User: The site on this target, an alkyl transferase from Psoroptidia, is largely helical, with oily and aromatic side chains bordered by polar ones. How does a minibinder cover the greasy surface while satisfying its edges?

Target: MTTWFPKNERTWLERIVIRILSQGIIPKHIAFIMDGNRRFAKKLNQEKILGHSQGFIKLTETLSWCRDLGITQATLFTFSIENFKRPKEEVNYLMDLFRKQTKKVFEEMSKIKQYEICIRVYGNINLLPIDIQQGIARMVIETAKFDRFFLNICFAYTAREEMTNAFNDLQQCVDKHIIEPSDINYTTITNAMYSLGINDPDILLRTSGEIRLSDFLLWQSSFSTIFFLDALWPEFTIWHLFAAILNYQFEYRSMKKSREDYFQLLRGEDDKFCRQIYHNQQSSKNYNNYEQFIIERESKINECYEFIRNKRIEHLYSILLANDISNNNNIDMTTTRKKLITNGSDHHHHHHHHNIDGLLYEFNQSL

Starting binder: GGDDDEDDEALRRRIMRLLGELGDTAEEDHRAEQEYAREGTEESLRRLIAATPVALVDLIKFYAAVREWRN

Expert: It uses two helices. The first lays Ile15, Met16, Leu19 and Leu22 along target Trp239, Phe242, Ala243, Leu246 and Phe250. The second sets Leu59, Phe62 and Tyr63 against a patch including target Leu13, Ile16 and Ile20. All structures and binding outcomes here are computed, not measured. Each candidate is built on the baseline, the best design so far, and replaces it only by outranking it.

User: Verdict on Leu19→Met + Leu22→Arg?

Expert: Predicted to be strongly detrimental. Binder Leu19 rests on target Trp239, Phe242 and Ala243, and Leu22 on Trp239, but the candidate has no dependable pose. A more flexible chain and a new charge may both suit this oily patch poorly.

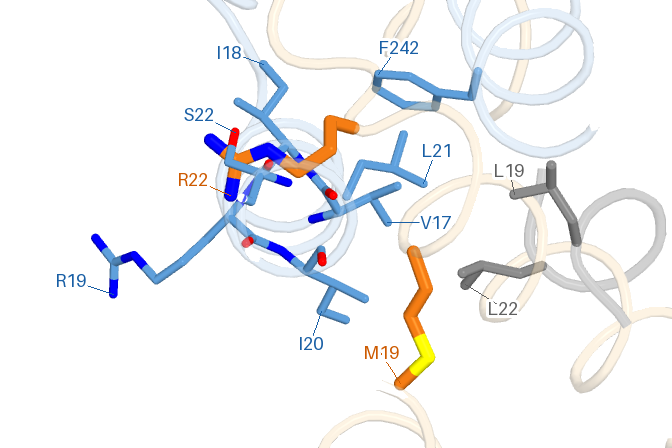
Leu19→Met + Leu22→Arg overlaid on the baseline pose near target Ile20, Leu21 and Phe242, with old side chains gray, new ones orange and target residues blue. Dashes in these pictures mark polar contacts in a single prediction; some don't hold up in repeat predictions, and the text doesn't count them.

User: What is the expected outcome of Gly20→Ala + Thr25→Ser + Glu68→Gln?

Expert: Likely improved binding, so this becomes the baseline. None of these binder positions touches the target steadily, before or after, so contacts don't explain the gain. Alanine may steady the first helix better than glycine.

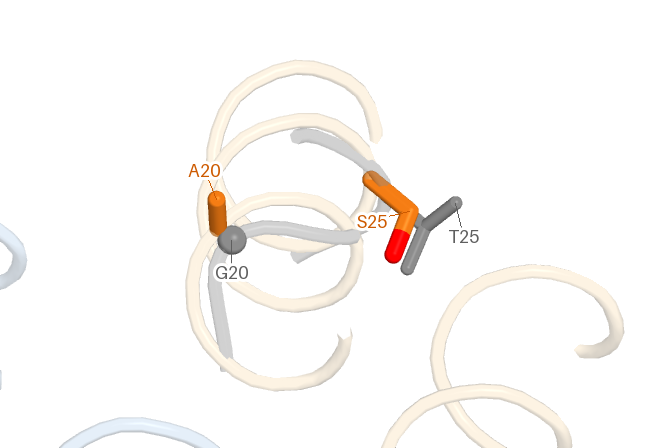
Gly20→Ala + Thr25→Ser, with no target residue close enough to draw.

User: Would swapping in Arg12→Leu + Gly23→Ile improve our hit?

Expert: No, a large predicted setback. Binder Arg12 packs against target Phe250, hydrogen-bonds to its backbone and forms a salt bridge with Glu251. Leucine keeps only the packing. Binder Ile23 settles on target Trp239, which glycine only grazes, but Glu27 loses that ring. The missing polar anchor and crowding are both plausible causes.

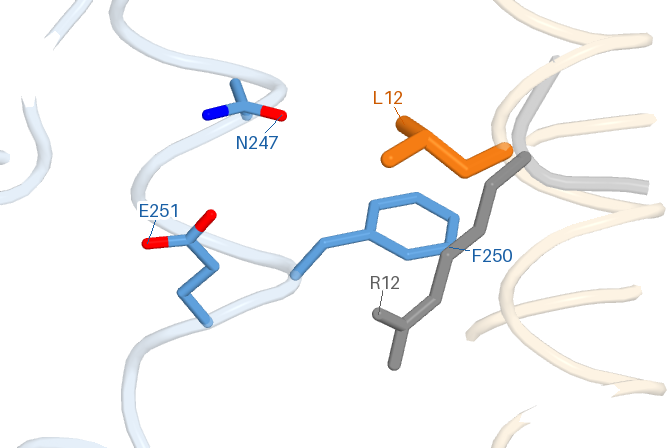
Arg12→Leu beside target Asn247, Phe250 and Glu251.

User: How does Glu27→Lys + Leu59→Ala stack up?

Expert: Behind the baseline in predicted binding. Binder Lys27 leans on target Trp239 as glutamate does. Leu59 covers target Ile16 and Leu13, whereas alanine just brushes Leu13. Lost hydrophobic burial may outweigh a new contact between binder Val66 and target Ile20, though the charge reversal could also matter.

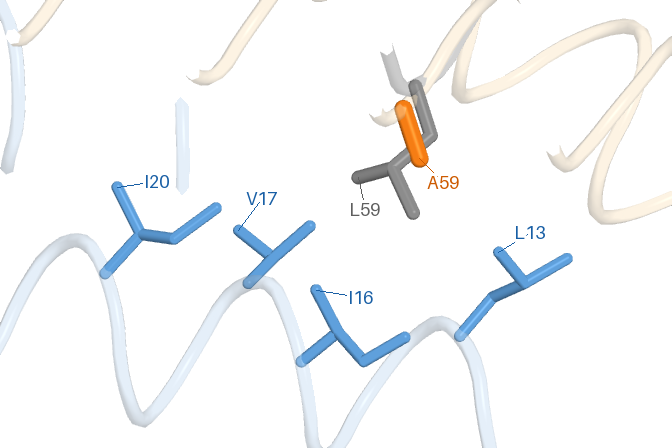
Leu59→Ala beside target Leu13, Ile16, Val17 and Ile20.

User: Your verdict on Ala26→Gly + Glu27→Ala?

Expert: Strongly detrimental, as modelled, with no reliable placement. Binder Ala26 nestles against target Leu13 and Trp239, and Glu27 lies on Trp239. Trimming both probably uncovers the ring, and glycine may loosen the helix.

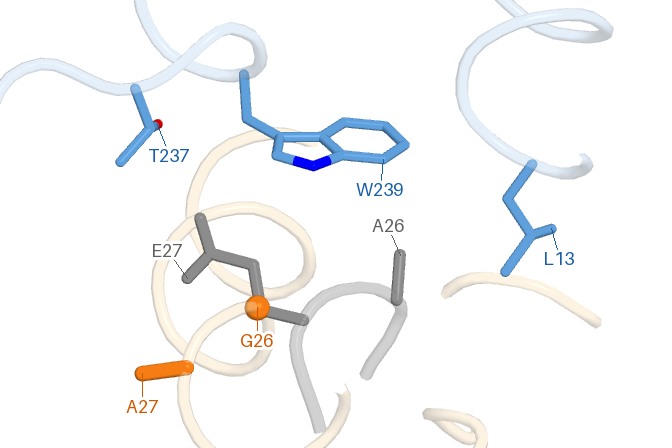
Ala26→Gly + Glu27→Ala overlaid on the baseline pose near target Leu13, Thr237 and Trp239.

User: Report the expected outcome of Glu28→Ala + Asp29→Asn.

Expert: Likely improved, and both carry forward. Binder position 28 makes no lasting contact either way. Asp29 hydrogen-bonds to target Trp12, while asparagine only skims Trp12 and Leu13. Binder Glu33 takes over the bond to Trp12, and Tyr63 gains one to target Gln23. That rearrangement, or less crowded negative charge on the helix, may be the benefit.

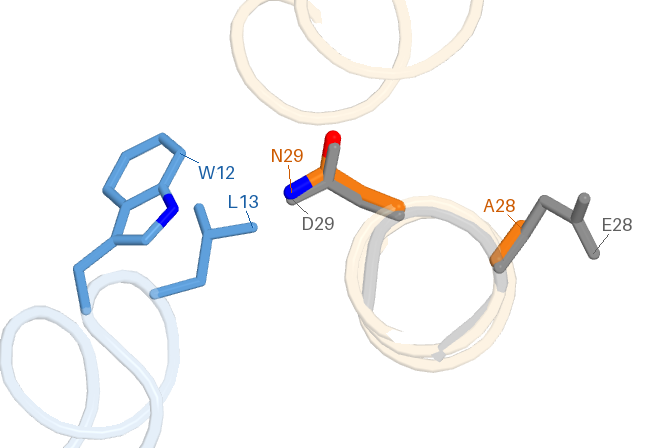
Asp29→Asn + Glu28→Ala near target Trp12 and Leu13.

User: Would Arg12→Val + Asn29→Ile + Arg70→Trp improve on that?

Expert: No, the predicted setback is large. Binder Val12 keeps only the packing against target Phe250, and Ile29 makes the same faint contacts as asparagine. Binder Arg70 hydrogen-bonds to target Gln23, Gln249 and the Ile20 backbone, whereas tryptophan merely rests on Gln23 and Gly24. Binder Glu33 also loses target Trp12. Nonpolar packing seems a poor substitute for these polar links.

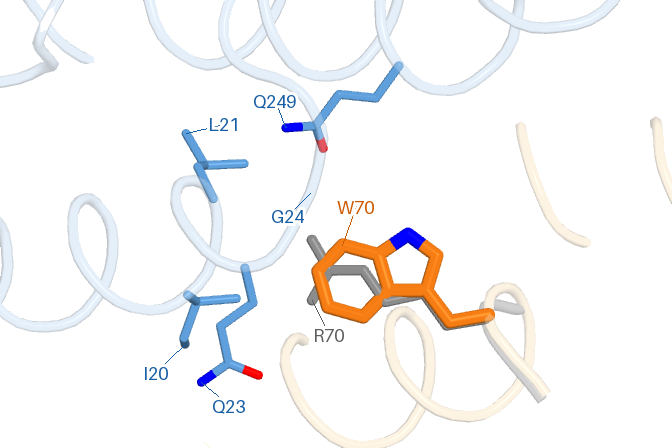
Arg70→Trp beside target Ile20, Gln23, Gly24 and Gln249.

User: Where does Met16→Tyr + Arg70→Ala stand against the baseline?

Expert: Far behind, by prediction. Binder Met16 spans target Ala243, Leu246 and Phe250, but tyrosine meets only Ala243. Ala70 trades arginine's network for a backbone hydrogen bond to target Arg253. A rigid ring may fit less well than pliable methionine, though the lost arginine could account for the drop.

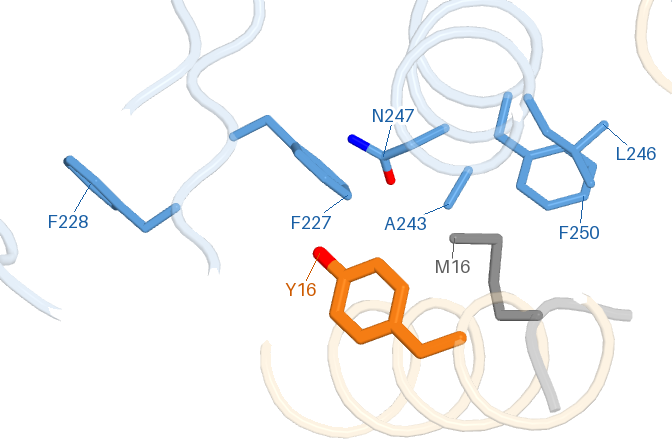
Met16→Tyr near target Phe227, Ala243, Leu246 and Phe250.

User: And the verdict on Met16→Phe + Arg70→Leu?

Expert: Computed to be strongly detrimental. Binder Phe16 keeps methionine's partners and adds target Asn247, while Leu70 lies against target Gln249 and Phe250 without hydrogen bonds. The pose shifts, and binder Arg12 loses its bond to the target Phe250 backbone. Both aromatic substitutions at 16 come with the loss of Arg70, so their own cost stays uncertain.

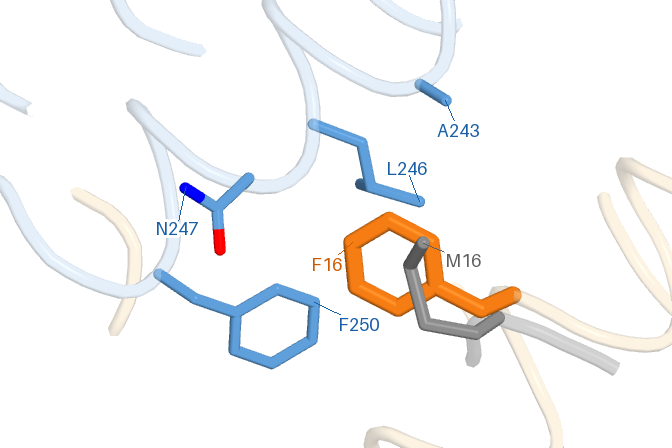
Met16→Phe beside target Ala243, Leu246, Asn247 and Phe250, with the old binder overlaid on the new pose.

User: What should we expect from Ala55→Asp + Phe62→Asp?

Expert: Likely much impaired binding. Binder Ala55 grazes target Leu13, and Phe62 bridges target Ile20 and Leu246. Neither aspartate holds a contact, and the binder moves. Carboxylates are costly to strip of water, which probably makes them poor partners for this hydrocarbon surface.

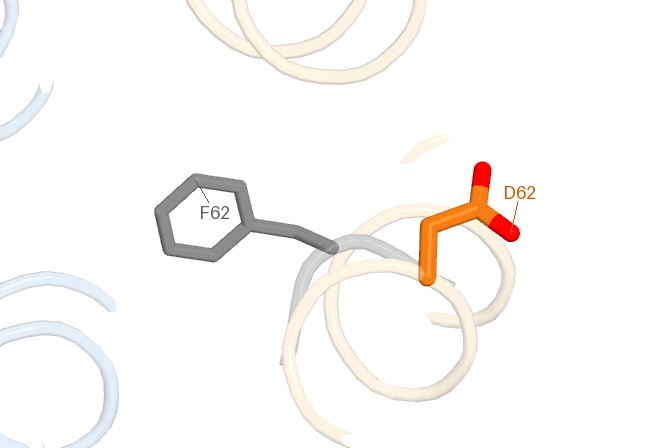
Phe62→Asp, with the old binder overlaid on the new pose and no target residue close enough to draw.

User: Would switching to Ala55→Pro + Tyr63→Asn + Arg70→His help?

Expert: No, a major setback is predicted, and the pose becomes uncertain. Binder Tyr63 covers target Ile20 and hydrogen-bonds to Gln23, near Arg70's network. Asparagine and histidine may be too short for those roles, and proline may kink the second helix where Ala55 skims target Leu13.

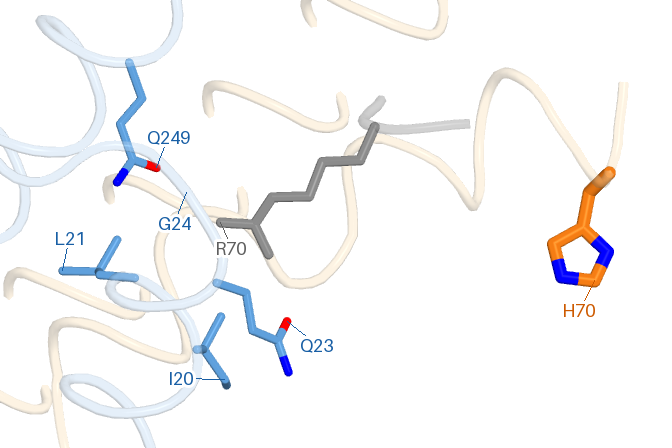
Arg70→His overlaid on the baseline pose near target Ile20, Gln23 and Gln249.

User: How does Glu33→Asp + Leu56→Val compare?

Expert: Far behind in the model, which cannot place it convincingly. In the baseline, binder Glu33 hydrogen-bonds to target Trp12 and Leu56 packs against it. Both substitutions preserve chemical character but shorten the reach and favor helices less, so either could be responsible.

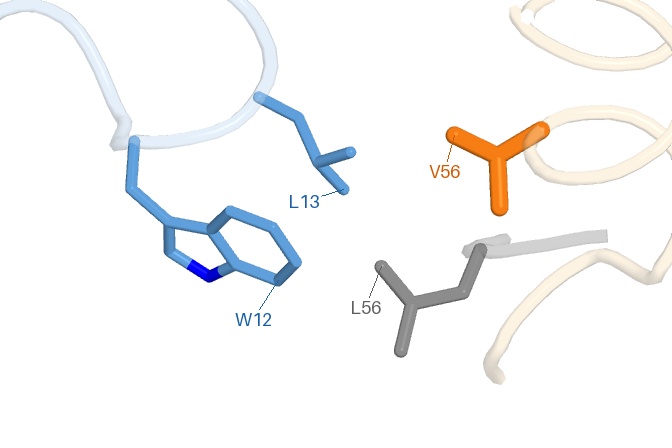
Leu56→Val overlaid on the baseline pose near target Trp12 and Leu13.

User: Verdict on Arg46→Glu + Val57→Ala?

Expert: Predicted to be beneficial, and it becomes the baseline. Neither binder position has a steady target contact, before or after. Binder Met16 gains target Phe227, while Tyr63 loses its hydrogen bond to target Gln23. The effect looks indirect, and the contacts leave its cause unclear.

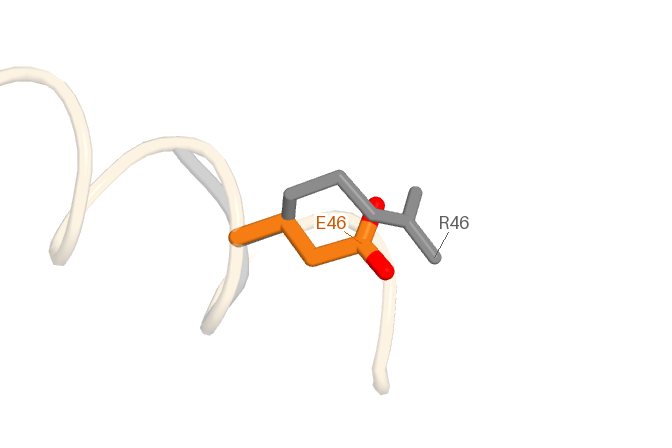
Arg46→Glu, with no target residue close enough to draw.

User: Report the expected outcome of Ala26→Val + Tyr63→Ile.

Expert: Likely impaired. Binder Val26 still meets target Leu13 and Trp239, and Ile63 still meets Ile20. Binder Glu27 gains a hydrogen bond to target Trp239 but approaches the like-charged Glu14. Binder Met16 loses target Phe227, and Leu59 loses Leu13. The branched replacements may nudge the helices out of their close fit.

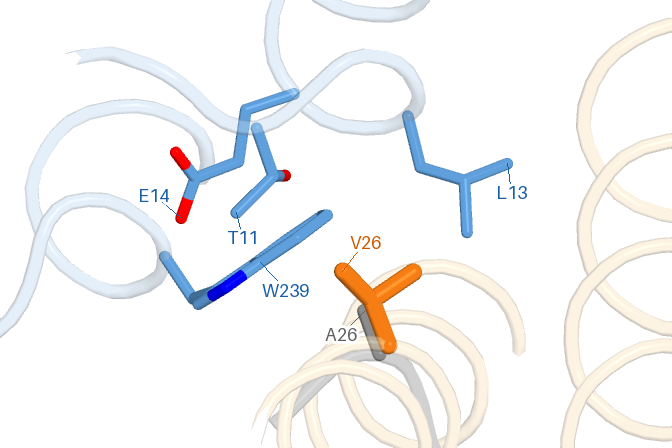
Ala26→Val near target Thr11, Leu13, Glu14 and Trp239.

User: Would His30→Phe + Leu59→Pro improve our hit?

Expert: No, a large computed setback, with no trustworthy pose. Binder His30 rests on target Thr11, and Leu59 on Leu13 and Ile16. Proline probably sacrifices that packing and disrupts the helix, so phenylalanine's own effect can't be read.

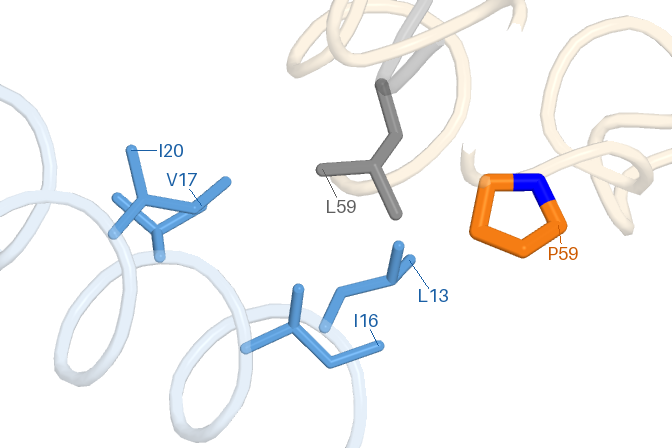
Leu59→Pro overlaid on the baseline pose near target Leu13, Ile16, Val17 and Ile20.

User: Which design comes out best, and what does this target want?

Expert: The best carries Gly20→Ala + Thr25→Ser + Glu28→Ala + Asp29→Asn + Arg46→Glu + Val57→Ala + Glu68→Gln. Its predicted binding is far better than the start's, with a confidently modelled interface.

Final binder: GGDDDEDDEALRRRIMRLLAELGDSAEANHRAEQEYAREGTEESLERLIAATPVALADLIKFYAAVRQWRN

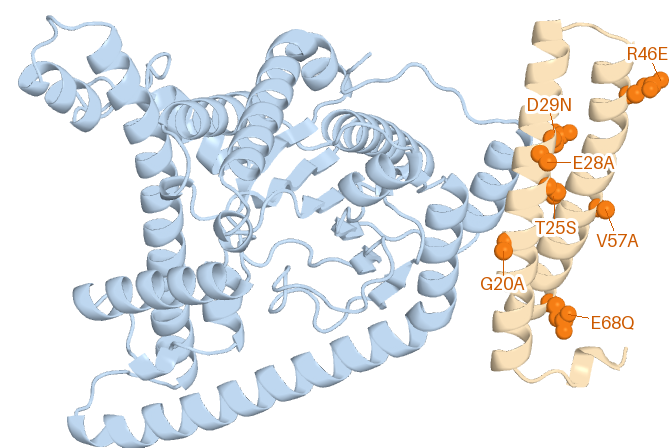
The final complex, with the target pale blue, the binder pale orange and side chains that differ from the start as orange spheres.

No substitution is tested alone, so individual roles are inferred. The predictions favor keeping the binder's hydrophobic face: Ile15, Met16, Leu19 and Leu22 along the target stretch from Trp239 to Phe250, small Ala26 beside target Leu13 and Trp239, and Leu59, Phe62 and Tyr63 over target Leu13, Ile16 and Ile20.

At the edges they favor long polar side chains: binder Arg12 for target Glu251 and the Phe250 backbone, Arg70 for target Gln23, Gln249 and the Ile20 backbone, and Glu33 for target Trp12.

They disfavor replacing either arginine, shortening or charging the hydrophobic contacts, and putting proline in the second helix. The predicted gains come from changes mostly outside the contact face that leave these anchors in place.